Side-chain changes in a nanobody directed at a gammaproteobacterial HPt domain

The nanobody covered a largely helical, acid-rich surface of an HPt domain-containing protein from Gammaproteobacteria, made up of one long helix, the loop leading into it and the end of a neighbouring helix. All structures and binding outcomes described here were computed, and no affinity measurement supports them.

Target sequence: MRTFDLTAALGDRANQPEISRLLVAQLMTSNNEDTRKLRRAQEREQTQELNELAHRLAGMASLIHAHAVERACHQLEIACGESSVRKLADAVDDLVTALGELQCELHDWMTMTAPQGTAKS

Starting nanobody sequence: QVQLVESGGGLAKPGGSLRLSCVATGTISNFNFMGWYRQAPGKDRELVAEISREGRTSYADSVKGRFTISRDDAKNAVYLQMSDLKSEDTAVYYCNIYTRPYGGSSRNARDYWGQGTRVTVSS

In silico complex, binder last:
């Protein structure tokens, strides 16, 4: 079972491969950049930036029903309000892990939906 | 496998000081966090202090300004300097190390515990 749902974001247009592929490509690019931003904010101990990133990522995850990412974002927001460095580090690592799993599924979706007309067999 | 050996506990008077030491031995040496927990009679085990590999720390509110955690990765050791001791600090203190696989979920993390060292603060 996929950890995302394009129909939730696109409605009937999810059945149009060109539109769905554009959305997935944009998500993959954005998720790569957000992963880098999370790691930079973690290294620089920028707790407010971590909280803002978690909030923005939760919005994206909600739109495509990426529930594992959404849950990890919520946990990071909670950890940003606490004083435990271990809980904060775990929450960042869990979110990066969930994003990586989503990224793998998005990549697999792009591979499986690639146009068949590029190679005659 | 990891084995943890605590030392430095004992009896202290209020206002006194103790230094706890814990040395980790075994085949695992990638410790994401090292820390100290304590358990008073009839209470749950609680975090006292923790320190990351990068040196970032957090402390229980009840010990802030009185206790200092430090680590020495060359010796696989963690220390707790306890100052201005109070009767409320009486507990068994447990050394903890926490490991997490790179890129893995927190559910794959492991906690390792020492056997504990008793600290008694009484007048």
């Amino acid at each position: 079972m996929r950890t995302f749902d394009l129909t939730a974001a696109l409605g009937d247009r999810a059945n149009q491969p060109e539109i769905s592929r554009l959305l997935v490509a944009q998500l993959m690019t954005s998720n790569n950049e957000d992963t880098r931003k999370l790691r930079r904010a973690q290294e620089r101990e920028q707790t407010q930036e971590l909280n803002e990133l978690a909030h923005r990522l939760a919005g994206m995850a909600s739109l495509i029903h990426a529930h594992a990412v959404e849950r990890a974002c919520h946990q990071l927001e909670i950890a940003c309000g606490e004083s435990s460095v271990r809980k904060l580090a775990d929450a960042v690592d869990d979110l990066v892990t969930a994003l990586g799993e989503l990224q793998c599924e998005l990549h697999d979706w792009m591979t499986m939906t690639a146009p068949q007309g590029t190679a005659k067999s | 496998q990891v084995q943890l050996v605590e030392s430095g506990g004992g009896l202290a008077k209020p206002g006194g000081s103790l230094r706890l030491s814990c040395v980790a031995t075994g085949t695992i040496s990638n410790f994401n966090f090292m820390g100290w927990y304590r358990q008073a009679p009839g209470k749950d085990r609680e975090l006292v202090a923790e320190i990351s590999r990068e040196g970032r720390t957090s402390y229980a509110d009840s010990v802030k300004g009185r206790f200092t955690i430090s680590r020495d990765d060359a010796k696989n050791a963690v220390y707790l300097q306890m100052s201005d001791l109070k009767s409320e600090d009486t507990a068994v203190y447990y050394c903890n190390i926490y490991t997490r696989p790179y890129g893995g979920s927190s559910r794959n993390a492991r906690d390792y515990w020492g056997q504990g060292t008793r600290v008694t603060v009484s007048s």

Residues were numbered sequentially along each chain, without an antibody numbering scheme. In the starting model, F33 of the binder's CDR1 rested on target V85, R86 and A89. CDR2 met target Q42, E45 and S84 to R86, while CDR3 followed the long helix from R86 to T97. All changes were in the binder. Each mutant was made from and compared with the baseline, the best design up to that point.

The first mutant, G103R/S105T, altered two CDR3 residues: G103 grazed target T97, and S105 grazed D94 and T97. The pair was predicted to be tolerated, with essentially no change, and the baseline was kept. R103 found no stable partner and T105 only brushed D94, so neither appeared to add anything to the interface.

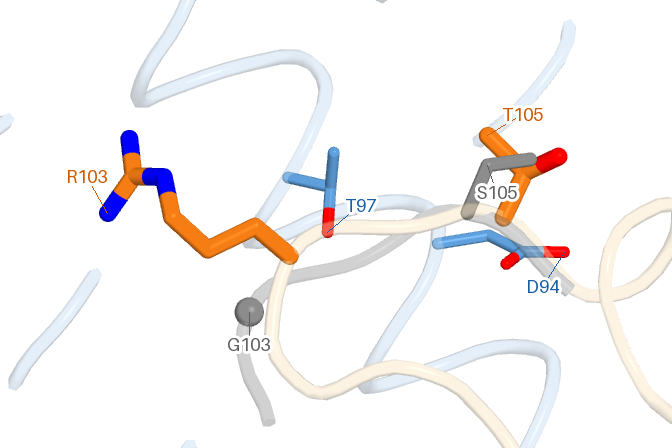
G103R/S105T near target D94 and T97, with old side chains in gray, new ones in orange and target residues in blue. Here and below, any dashes link polar atoms that lie close in one sampled model; the text counts only contacts that most of the models share.

In N96D/S106F, the original N96 hydrogen-bonded to target R86, and S106 bonded to D94 through both backbone and side chain. This mutant was expected to reduce affinity sharply and was dropped. No reliable binding pose emerged. Phenylalanine would remove a hydroxyl and put a bulky ring beside a carboxylate, a plausible cost, although N96D may also have contributed.

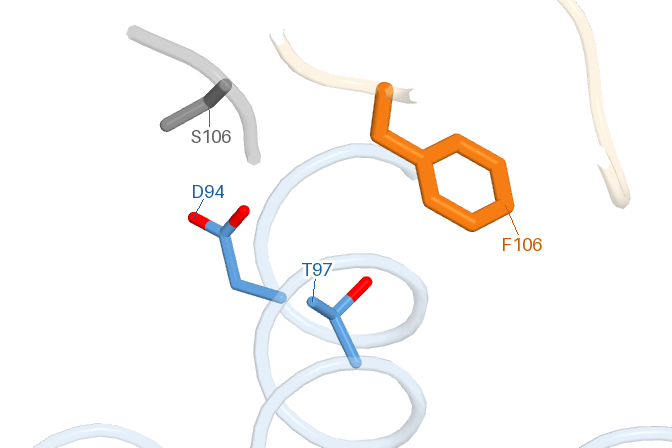
S106F, laid onto the earlier design's pose, with target D94 and T97.

Y98F/R100Y changed the middle of the CDR3 contact. Y98 lay against target R86 and D90 and hydrogen-bonded to D90, while R100 formed salt bridges with D90, D93 and D94 and bonded to the D90 backbone. The combination was predicted to be severely damaging, and the complex could not be modelled with confidence. Losing both a hydroxyl and a positive charge probably left the aspartates short of partners.

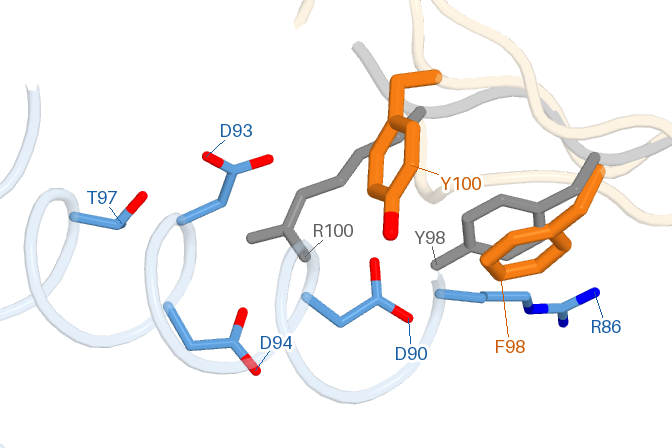
Y98F/R100Y, laid onto the earlier design's pose, with target R86, D90, D93 and D94.

Y98G/R100H replaced the same two residues, the ring over target R86 and the arginine among the aspartates. Predicted affinity fell steeply, again without a dependable pose. Glycine offers no side chain for packing, and histidine is shorter than arginine and mostly neutral, so either change could have been responsible.

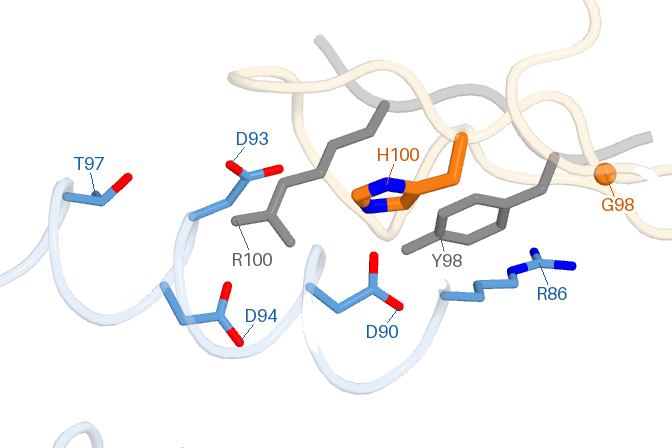
Y98G/R100H with target R86, D90, D93 and D94.

R100L/G104N paired a change at that salt-bridging arginine with one at G104, whose backbone hydrogen-bonded to target T97. It was expected to hurt binding badly, and its placement was uncertain. Although Y98 remained this time, leucine could not balance the acidic patch. The share due to N104 was unresolved.

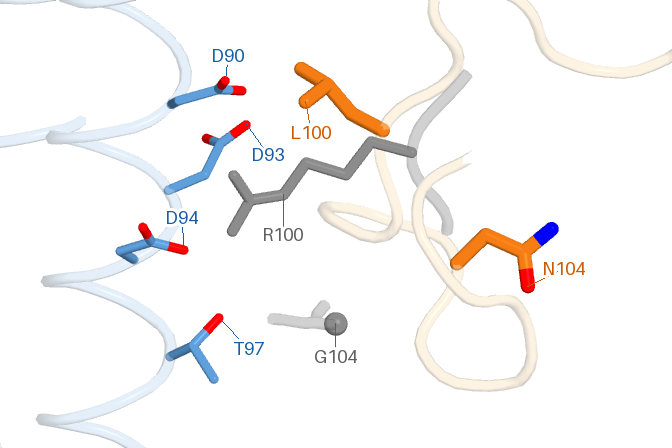
R100L/G104N, laid onto the earlier design's pose, with target D90, D93, D94 and T97.

G104A/S105H altered the glycine bonded to target T97 and the serine that skimmed D94 and T97. The pair was predicted to be advantageous and became the baseline. A104 only brushed T97, without the backbone hydrogen bond, but H105 packed against D94. The larger, polar ring may have covered the helix better than serine, or alanine may have stiffened the loop; this mutant did not separate the two.

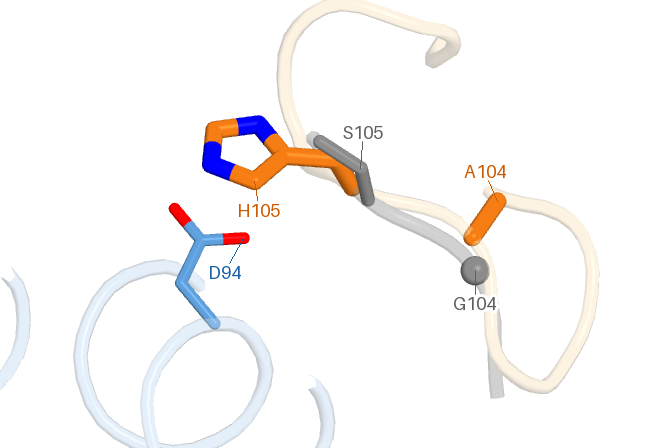
G104A/S105H with target D94.

Y98H/R100V was made on this new baseline, in which Y98 still contacted target R86 and D90, and R100 bridged to D90 and D94 and lay against D93. Predicted affinity dropped a long way, and the mutant was discarded. No trustworthy pose was obtained. A short, nonpolar valine seemed ill suited to the aspartates, though the smaller ring at 98 could have added to the loss.

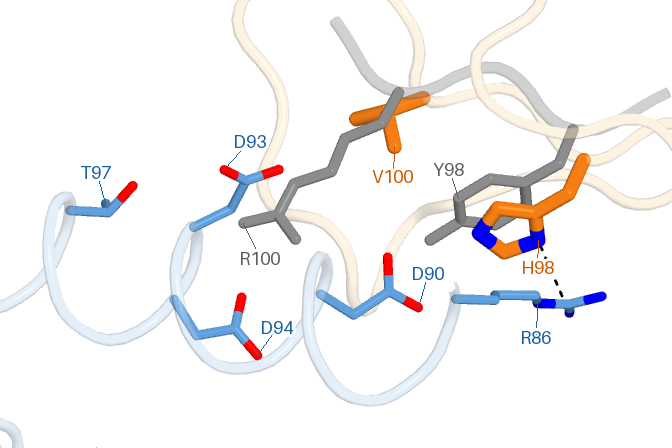
Y98H/R100V with target R86, D90, D93 and D94.

The single change S58G concerned CDR2, where S58 sat against target S84 and V85 and hydrogen-bonded to the V85 backbone. It was expected to reduce affinity and was not kept. G58 made only marginal contact with V85, suggesting that the small hydroxyl side chain helped secure CDR2 at the start of the helix.

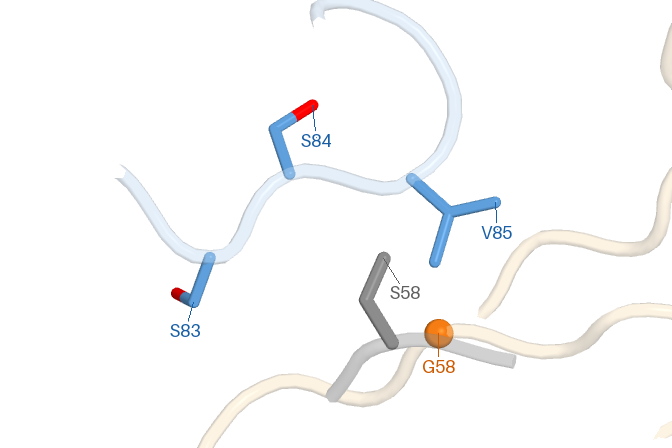
S58G with target S83, S84 and V85.

R100K was also tested alone, replacing the arginine that bridged to target D90 and D94, packed on D93 and bonded to the D90 backbone. Predicted affinity rose substantially, and this mutant became the baseline. K100 formed salt bridges with D90 and D93. Further along the loop, binder H105 gained packing against T97, and binder R107 gained a salt bridge with target E101. Lysine preserved the charge in a smaller head group, which may have let the rest of CDR3 settle more closely along the helix.

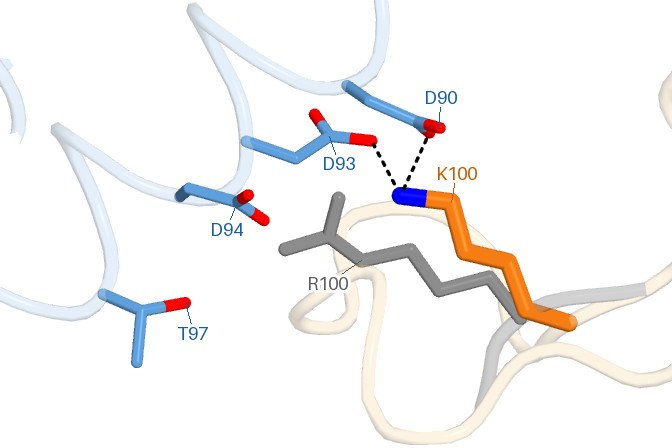
R100K with target D90, D93, D94 and T97.

T57A/Y98L combined a CDR2 threonine that only skimmed target V85 with the tyrosine contacting R86 and D90. The pair was predicted to be strongly damaging and was set aside. A57 kept the faint V85 contact, whereas L98 packed on R86 but lost D90. Binder S58 gained a bond to the target S83 backbone, and binder R56 lost one to the E43 backbone. Leucine's inability to hydrogen-bond to D90 was a likely contributor, but was not tested alone.

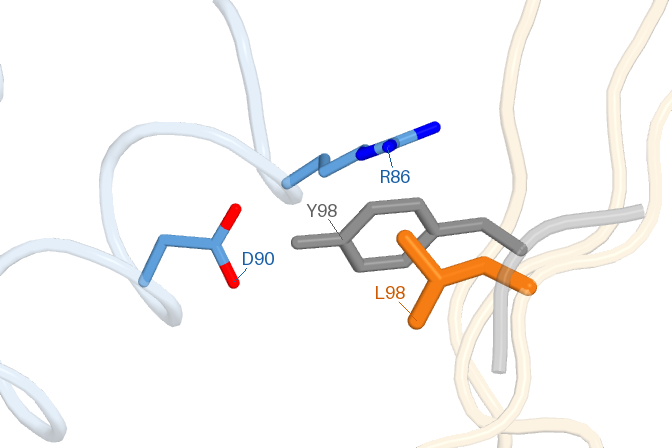
Y98L with target R86 and D90.

In T57M/H105N, the same peripheral threonine was changed along with H105, which rested on target D94 and T97. A large fall in affinity was predicted, so the baseline stood. M57 still only grazed V85, and N105 retained T97 but not D94. Asparagine may have been too small to span both residues, although an effect of methionine could not be excluded.

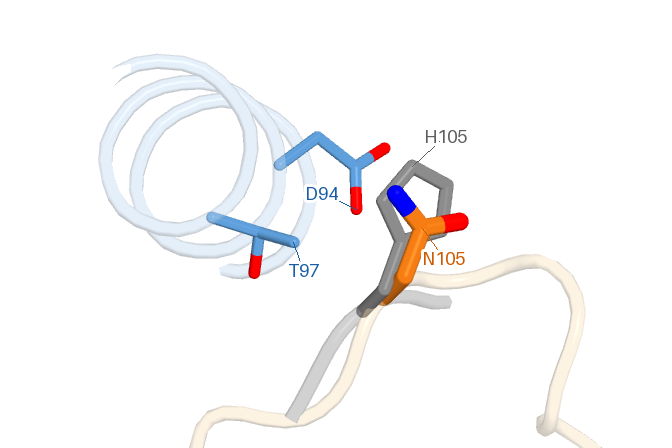
H105N with target D94 and T97.

R56L/S106P involved both CDR2 and CDR3. R56 formed a salt bridge with target E45 and bonded to the E43 backbone, while S106 packed on D90 and hydrogen-bonded to D94. The mutant was expected to hurt binding severely, and no convincing pose was found. Leucine lacks the charge, and proline has neither a hydroxyl nor a backbone NH, so two separate polar anchors were probably lost together.

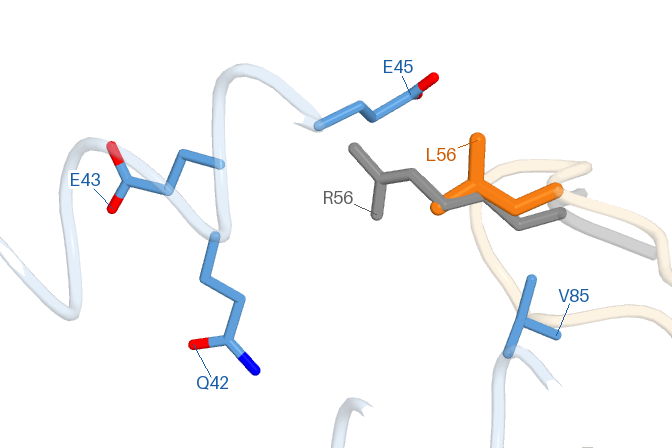
R56L with target Q42, E43, E45 and V85.

Y59W/Y98F replaced two tyrosines: Y59 in CDR2, at the fringe of target S83, and Y98, over R86 and D90. Predicted affinity fell heavily, and the binder could not be placed reliably. With K100 still present, the result was consistent with a need for the Y98 hydroxyl, though the bulk of tryptophan at 59 offered another explanation.

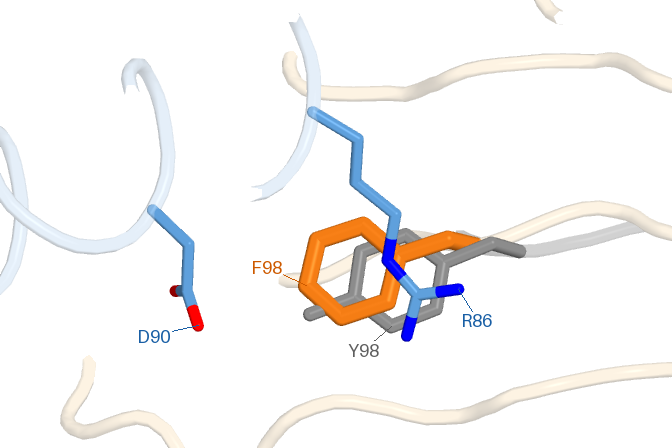
Y98F with target R86 and D90.

E50H/G103D altered a glycine in light contact with target R39, D93 and T97, together with E50 of CDR2. That glutamate hydrogen-bonded to target S84 and the backbone of V85 and R86, and formed a salt bridge with R86. The changes were predicted to be highly damaging and yielded no credible pose. A carboxylate suits the exposed backbone NH groups at the start of a helix, and histidine probably could not stand in for it. D103 might also have been repelled by target D93.

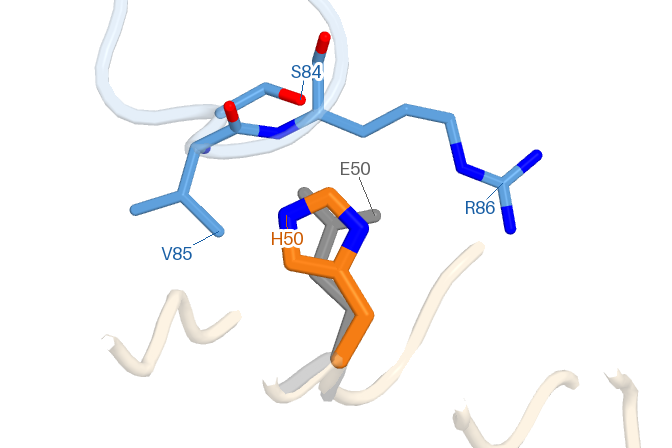
E50H, laid onto the earlier design's pose, with target S84, V85 and R86.

S58Y/Y59K changed the serine bonded to the target V85 backbone and the adjacent tyrosine that brushed S83. It was expected to reduce affinity and was not adopted. Y58 packed on S83 instead of S84 and V85, and K59 had no lasting contact. Binder E50 lost its V85 backbone bond and its packing on R86, and binder R56 lost its E43 backbone bond. The large ring may have displaced CDR2, which, together with S58G, suggested a site suited to a small polar residue.

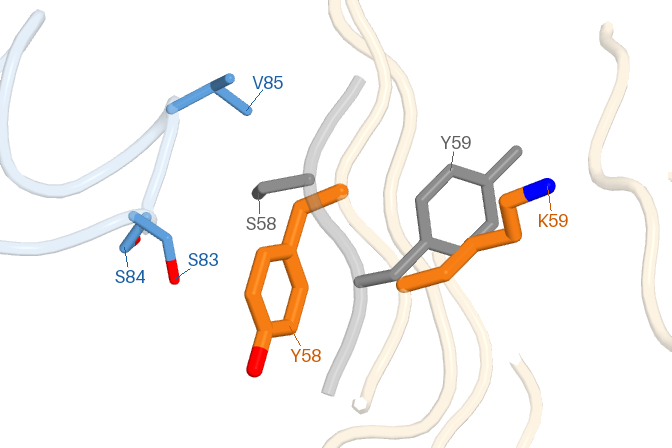
S58Y/Y59K with target S83, S84 and V85.

Y98H/H105R replaced the tyrosine on target R86 and D90 and the histidine on D94 and T97. Predicted affinity declined greatly, leaving the baseline unchanged. H98 kept the R86 packing and the D90 hydrogen bond, but not the packing on D90. R105 touched T97 and bridged to E101 but left D94, while binder R107 lost its own E101 bridge and binder N96 its bond to R86. The new salt bridge thus seemed merely to replace an existing one, and a hydrogen bond from position 98 did not by itself preserve predicted binding.

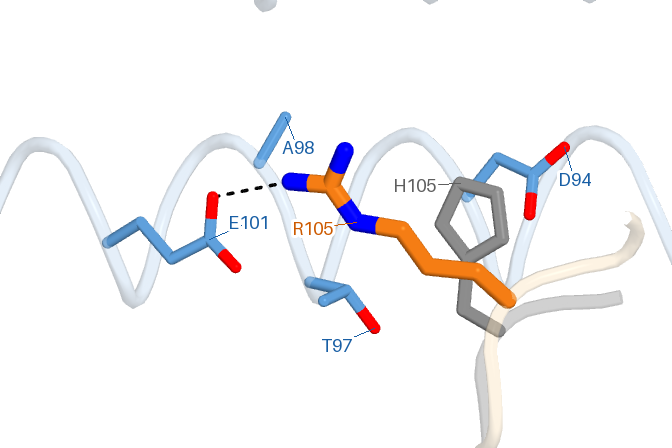
H105R with target D94, T97, A98 and E101.

F31L/D111S changed F31 in CDR1, which had no persistent target contact, and D111 in CDR3, which formed a salt bridge with target R86. The pair was expected to enhance affinity and became the baseline. Neither new residue contacted the target steadily. Binder R56 gained a bond to the Q42 backbone, and binder N96 lost its bond to R86. These contacts did not readily explain the gain. Removing a negative charge near an acidic surface may have helped, but neither change was isolated.

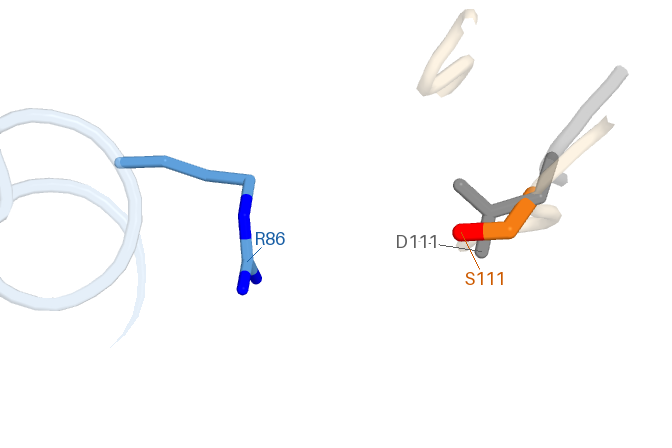
D111S with target R86.

H105T changed only the histidine lying across target D94 and T97. It was predicted to be very damaging and was not retained. T105 kept T97 but lost D94, and the salt bridge from binder R107 to target E101 disappeared. As with asparagine and arginine here, D94 packing was lost, supporting the inference that the histidine ring spanned both residues and helped position the loop.

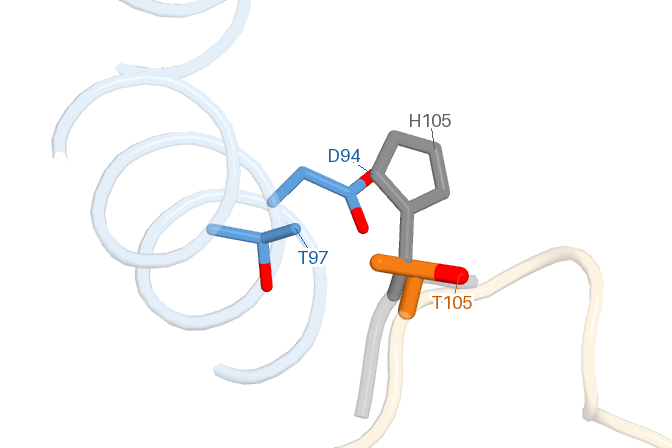
H105T with target D94 and T97.

The best design overall carried F31L/R100K/G104A/S105H/D111S. Its interface was modelled confidently, and its predicted affinity was far above that of the starting nanobody.

Final nanobody sequence: QVQLVESGGGLAKPGGSLRLSCVATGTISNLNFMGWYRQAPGKDRELVAEISREGRTSYADSVKGRFTISRDDAKNAVYLQMSDLKSEDTAVYYCNIYTKPYGAHSRNARSYWGQGTRVTVSS

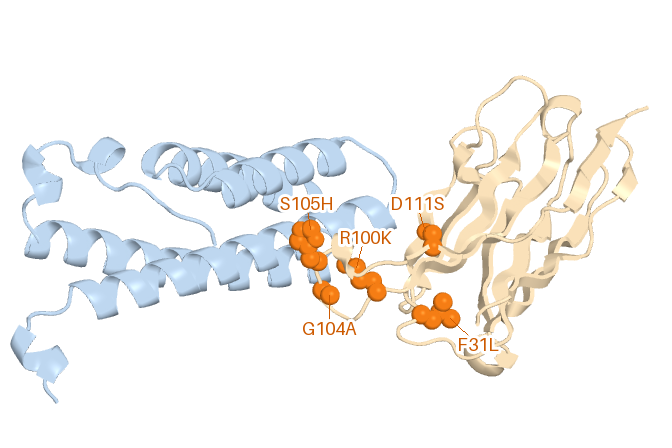
The whole final complex, with the target in pale blue, the binder in pale orange and side chains that differ from the start as orange spheres.

The predictions favored a binder that met the acidic helix with well-placed positive and polar groups. In CDR3, this meant lysine at 100 for target D90 and D93, histidine at 105 across D94 and T97, tyrosine at 98 over R86 and D90, serine at 106 for D94 and arginine at 107 for E101. Elsewhere, they favored glutamate at 50 and a small serine at 58 for the start of the helix, and arginine at 56 for Q42, E43 and E45. Binder F33, never varied, supplied hydrophobic packing on V85, R86 and A89. The bonds from binder positions 96 and 111 to R86 appeared dispensable.

Single changes gave the firmest support for the preferences at 58, 100 and 105; the others rested on paired changes or modelled contacts. The predictions argued against uncharged residues at 100, replacing Y98 or H105, removing or greatly enlarging the side chain at 58, and giving up the polar groups at 50, 56 and 106.